Designing a nanobody against a bacterial oxidoreductase

The starting design is a 121-residue nanobody that sits against a largely helical face of an oxidoreductase from Alphaproteobacteria. All structures and binding effects here come from computer modelling, with nothing measured at the bench.

Target, possibly one domain of the protein: MKLIRDGKIAKDEWSYETESPKLPLKKPTIVDYEVWESTKDELLKQDVQIGVKLKSDQSPDLISKDLEQIGIVVLEFPLFRDGRPFSYAVLLRSRYNYKKEIRAVGNILQDQFNFLQRCGFSSVKVSEDIDETIWEKSVSRIKHVYQWSVDKSVPIKELRKKQ

Starting nanobody: QVQLQESGGGLVQPGGSLRLSCAASGRTSSDDPMSWFRQAPGKEREFVAVALFSEGKIFYADSVQGRFTVSRDDAKNTVYLQMNSLKPEDTAVYYCAIIKIRRGGRAKGYWGQGTQVTVSA

Structure prediction before any mutation:
């Protein structure tokens, strides 16, 4: 798995835990919501940042009161026709005003990187097969096209040609 | 609890328009996030819109931005996808999805069987 953040391969400094981790924590640590729910008070005493991973049936409402104390929210895309994580990112940014990192994990399709960015995701974990420059190209293409469309009235979609 | 039925699909020429409906048979509200996604035969799903109507926030995929519009009719418990300037690459089965966030913050997704849109000369 590769981490793509800000359009580039990045080192993933976070540990991922599906079970209660051994304390004290030595690294920034992402826990499943169930672990967060059961051990929040102890996790928040640690000297490292804590993140929470939400499955597709776990809405951001579950952690909305704790968001100021959460350093990253990870949203999992399941294998089936489930786009709920897109909505969760939009909820986090719009309803809950969450400013920190939102990460996509799971069944991530390369041709949806632009939509991920529009919904508020700032990083994605993908398979080793994925060309990470597609994320960079998506960001650059959007900026380039927006500046051009401000100066002219040609529809943006007709400018989605190869660069 | 909530059942969704998409309708309004059909055959249309390039440049044409269609309006898809997503009728819900249970209580929904403008607070319930909704999305539209599509899938062409033999291809992966593509999400084309996410809407939070109560927030006034609607996001579109780059492929449909400026051509598709999502709206809601509270009285009919129905969400619409207005599709203009249709292209052959818009050919797919279109699905709507609504998320009900339940007491305690658990969420359940509902989606229908889809409606076929075919764009060809």

Residues are numbered sequentially along each chain, not by an antibody scheme. The nanobody's CDR1 and CDR2 loops cover target S87, V90, L91 and R95. Its framework reaches target R81, F115 and R118, while CDR3 runs along target D57 and S59 and meets R84. Every substitution is made in the nanobody, and each design is compared with the working design, initially this one.

1. What does A107D do in CDR3, where alanine rests against target Y88 and makes backbone hydrogen bonds to target D57 and R84? Result: It is predicted to be harmful. Aspartate keeps those bonds, hydrogen-bonds to Y88 and touches target S59, but the nanobody moves and its G105 loses its bonds to S59. A negative charge beside target D57 may unsettle the loop.

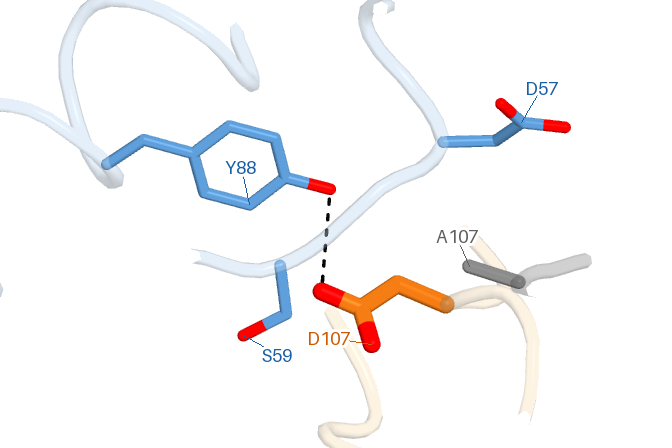
A107D near target D57, S59 and Y88, with the old side chain gray, the new one orange and target residues blue. In every panel, a dashed line is a polar contact in that particular model; the discussion ignores those that don't recur across predictions.

2. How do I101V and G105P fare together in CDR3, where I101 leans on target S59 and G105 bonds to it through the backbone? Result: The pair is predicted to be harmful. The nanobody repositions, valine only grazes the target, and proline makes no lasting contact. Proline lacks a backbone NH and restricts loop shape, a plausible cause, though neither substitution is tested alone.

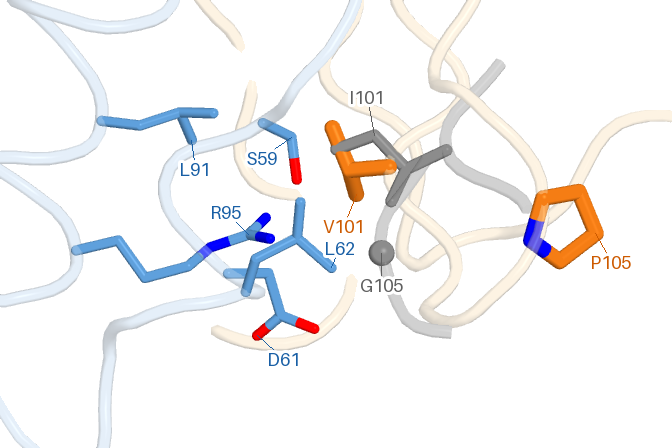
I101V and G105P with target S59, D61, L62, L91 and R95.

3. D31 in CDR1 makes a backbone hydrogen bond to target R95, and I99 in CDR3 lies against target R84. What follows from D31E with I99A? Result: This design is predicted to be harmless, with no real gain. Glutamate forms a salt bridge with R95 and alanine still reaches R84. Either both changes matter little or their effects cancel.

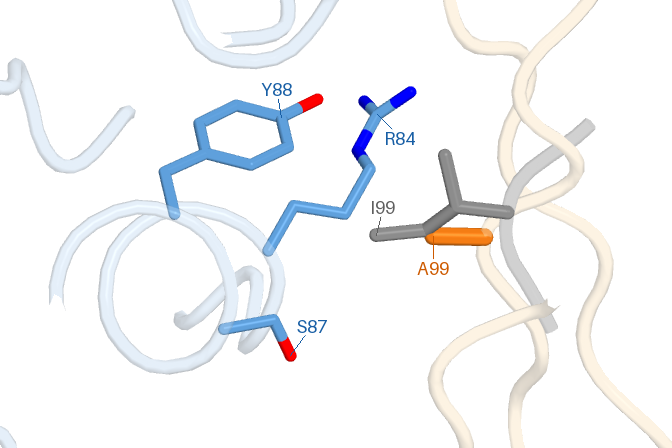
I99A with target R84, S87 and Y88.

4. What happens with E55W in CDR2, where glutamate lies along target R95 and forms a salt bridge with it? Result: Tryptophan is predicted to be very harmful, and the model cannot place the nanobody reliably. There are no trustworthy new contacts to read, but trading a complementary charge for a bulky ring is a likely cause.

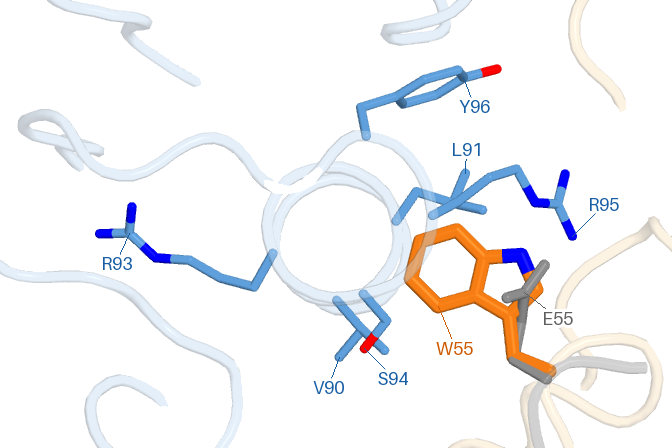
E55W overlaid on the working design's pose, near target L91, S94, R95 and Y96.

5. How does A107E compare with the alanine that touches target Y88 and bonds through its backbone to target D57 and R84? Result: This substitution is predicted to be severely harmful, leaving no dependable binding arrangement. Both acids tried here do worse than alanine, suggesting that extra size, negative charge or both suit this spot poorly.

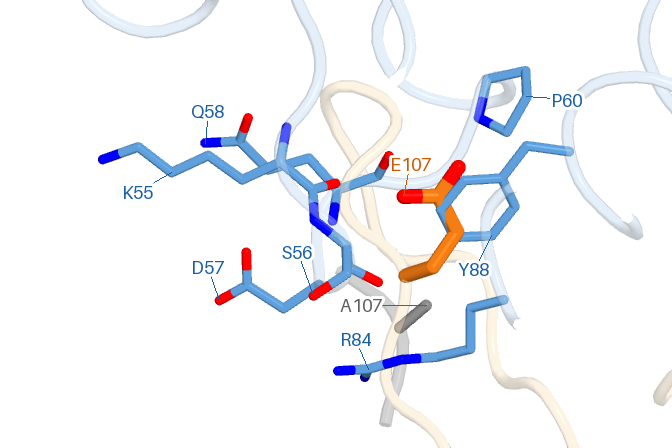
A107E overlaid on the working design's pose, near target D57, Q58, R84 and Y88.

6. In CDR2, L52 lies against target V90 and L91. What is the effect of L52R? Result: Arginine is predicted to be highly harmful, and the modelled complex becomes uncertain. It would put a long, charged side chain on a nonpolar patch near the target's positive R95, which probably explains the loss.

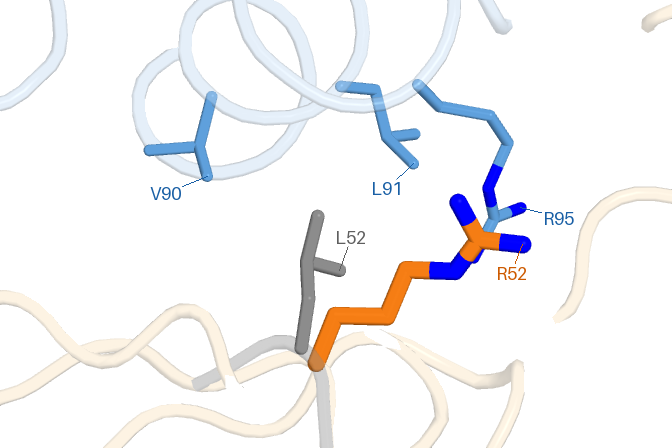
L52R overlaid on the working design's pose, near target V90, L91 and R95.

7. What comes of pairing L52I, at the leucine covering target V90 and L91, with G109S, at a CDR3 glycine that just brushes target R84? Result: The combination is predicted to be helpful and becomes the working design. Isoleucine keeps the nonpolar contacts, and serine settles against R84. Nanobody F37, R45 and K57 gain contacts with target D82, F80 and V90, respectively. The fit may be snugger overall, but this design cannot separate the two contributions.

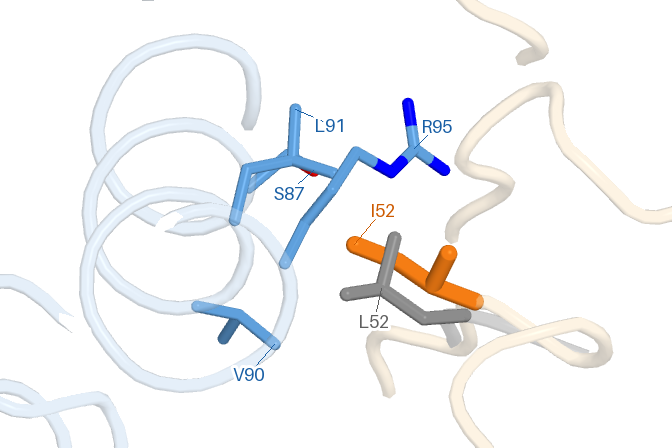
L52I with target S87, V90, L91 and R95.

8. In the working design, D31 has both a backbone hydrogen bond and a salt bridge to target R95, while I99 touches target R84. How does D31S with I99L perform? Result: The two are predicted to be harmless, without improving matters. Serine keeps only the backbone bond, leucine touches both R84 and target Y88, and nanobody W111 leaves target F80. Position 99 seems to accept various aliphatic side chains.

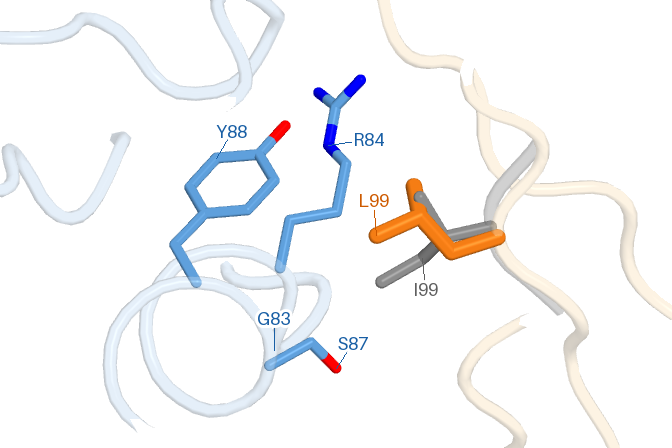
I99L with target G83, R84, S87 and Y88.

9. What does D31S do alone, replacing the aspartate that pairs with target R95? Result: It is predicted to be harmless, leaving the design about level. The salt bridge disappears, as does the contact of nanobody W111 with target F80, but the backbone bond survives. The charge at position 31 appears dispensable.

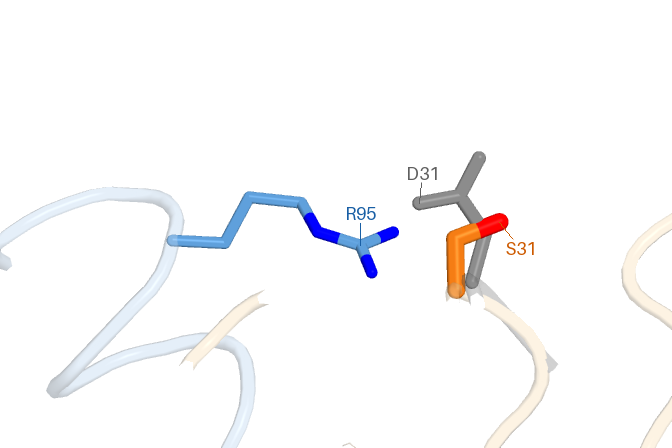
D31S with target R95.

10. K108 in CDR3 makes only glancing contact with target R84. What happens when K108E reverses its charge? Result: The reversal is predicted to be harmless and brings no advantage. Glutamate stays just as peripheral, which probably explains why an opposite charge earns nothing. Nanobody R106 also loses a salt bridge to target D57, at no evident cost.

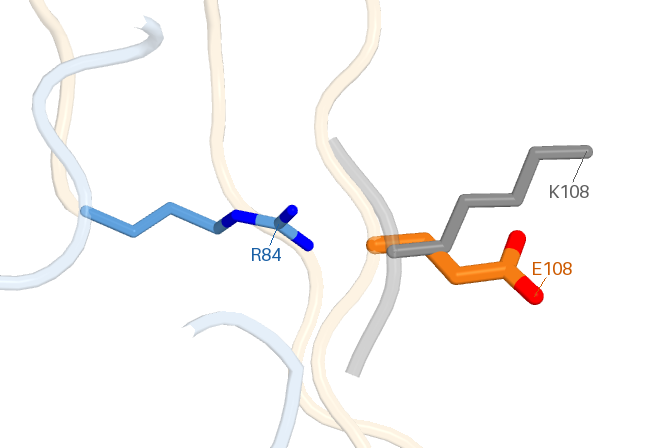
K108E with target R84.

11. F59 in the nanobody's CDR2 rests against target V90, F115 and R118. How does F59Y fare? Result: Tyrosine is predicted to be harmless, performing much like phenylalanine. Its ring touches the same residues and its hydroxyl finds no new bond, so it seems to offer the target little that is different. Nanobody W111 again parts from target F80.

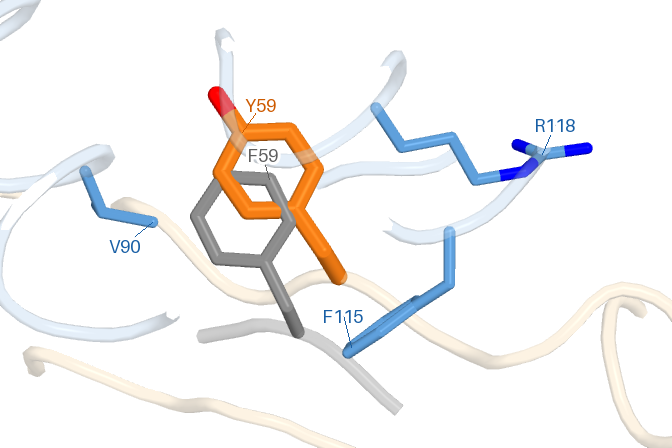
F59Y with target V90, F115 and R118.

12. What if D31S and K108E are combined, replacing the aspartate paired with target R95 and the lysine at the fringe of target R84? Result: Together they are predicted to be harmless, with no net benefit. Serine retains the backbone bond, glutamate remains marginal, and the contact between nanobody W111 and target F80 lapses. Neither original charge seems to carry much weight.

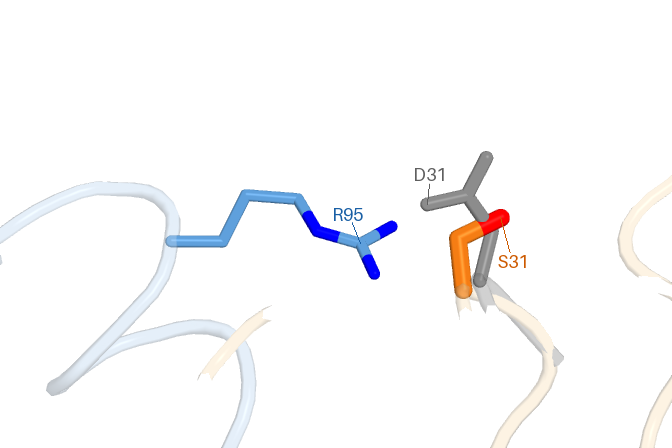
D31S with target R95.

13. What does F59S do, exchanging the nanobody ring that touches target V90, F115 and R118 for a small polar side chain? Result: Serine is predicted to be helpful and joins the working design. It gives up the ring's contacts and hydrogen-bonds to the backbone of R118. Nanobody P33, R45 and V50 gain contacts with target L91, R81 and V90, respectively, while F37 leaves target D82. A short side chain may allow a bond and a seating that neither aromatic residue permits.

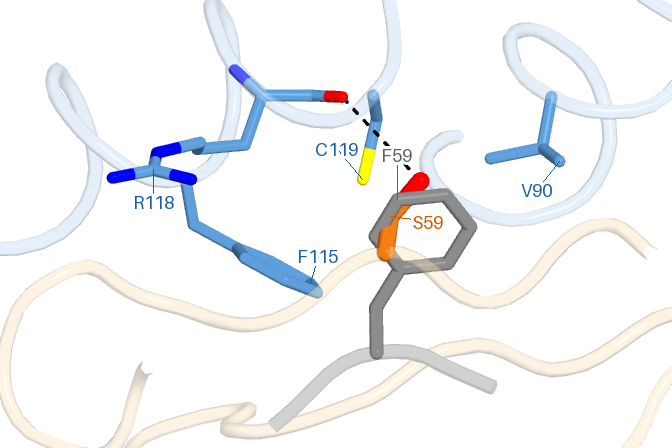
F59S with target V90, F115, R118 and C119.

14. In CDR3, I101 leans on target S59, and R106 lies against target D57 in a salt bridge. What follows from I101Q with R106Q? Result: The pair is predicted to be very harmful, and no credible complex emerges. Losing a nonpolar contact and a charge together may loosen the loop. Their shares are unknown, although design 10 suggests that the salt bridge itself can be spared.

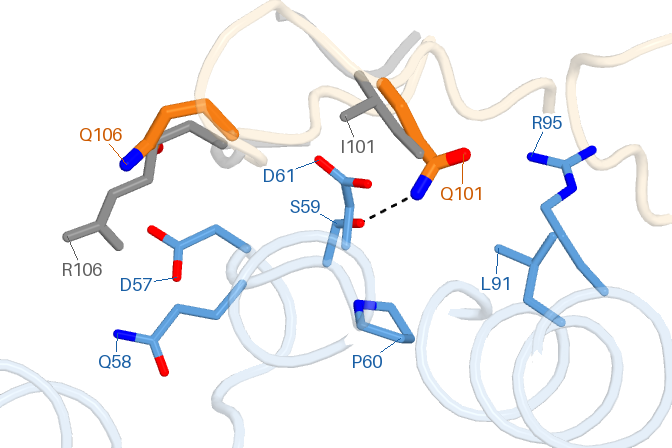
I101Q and R106Q with target D57, Q58, S59, P60 and D61.

15. V50 in CDR2 nestles among target S87, V90 and F115. What is the effect of V50Y? Result: This change is predicted to be strongly harmful, with the nanobody's placement left in doubt. Valine occupies the middle of the interface, where there is probably no room for a tyrosine ring.

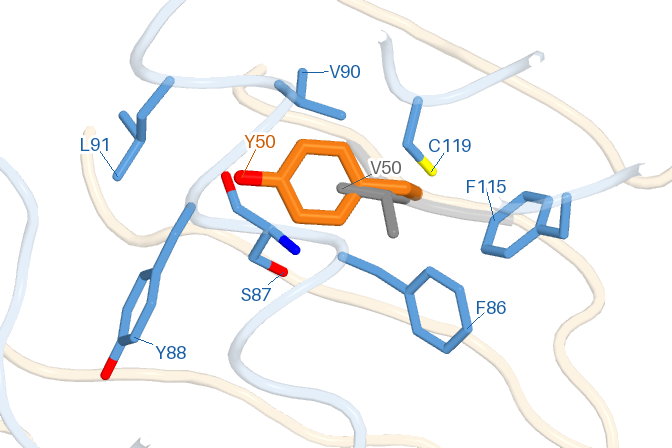
V50Y overlaid on the working design's pose, near target F86, S87, V90 and F115.

16. How does D31S fare alongside I52L, replacing the aspartate paired with target R95 and restoring leucine over target V90 and L91? Result: The design is predicted to be harmless but no better, so it is set aside. Serine keeps its backbone bond and leucine covers the same patch, though nanobody K57 loses touch with V90. Since D31S alone changed little, leucine and isoleucine look interchangeable, hinting that G109S supplied much of the gain in design 7.

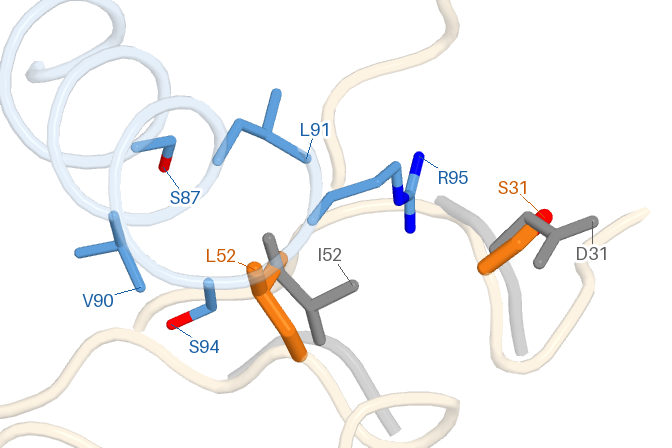
I52L and D31S with target S87, V90, L91, S94 and R95.

The best design overall carries L52I, F59S and G109S. It is predicted to bind far better than the start, and its interface is modelled with confidence.

Final nanobody: QVQLQESGGGLVQPGGSLRLSCAASGRTSSDDPMSWFRQAPGKEREFVAVAIFSEGKISYADSVQGRFTVSRDDAKNTVYLQMNSLKPEDTAVYYCAIIKIRRGGRAKSYWGQGTQVTVSA

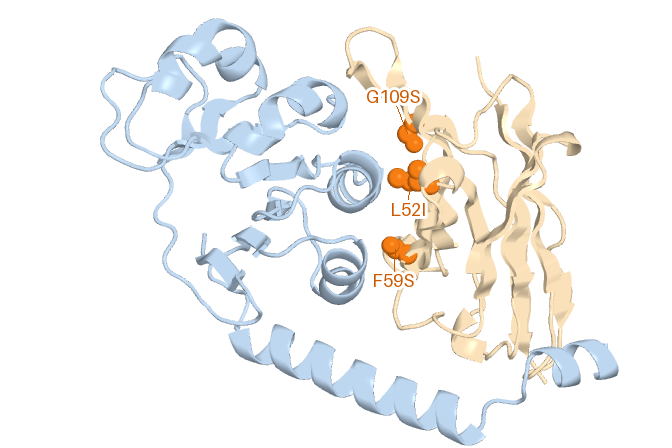
The final complex, with the target pale blue, the nanobody pale orange and side chains that differ from the start as orange spheres.

For this target, the predictions favor a close nonpolar fit over V90, L91 and F115. Nanobody F47, a compact V50 and leucine or isoleucine at 52 supply it; tyrosine at 50 and arginine at 52 are best avoided. Around that center, they favor keeping nanobody E55 opposite target R95 and placing serine rather than an aromatic ring at nanobody position 59, where it reaches the backbone of target R118. Nanobody D62 also pairs with R118, though its importance is untested.

Along target D57, S59 and R84, the predictions favor preserving the CDR3 backbone bonds, with glycine at 105 and a small, uncharged alanine at 107, and keeping I101, R106 and the new S109. Acids at 107 fare poorly, as do the paired substitutions at 101 with 105 or 106. Nanobody positions 31, 99 and 108 tolerate the changes tried, but show no predicted gain from them.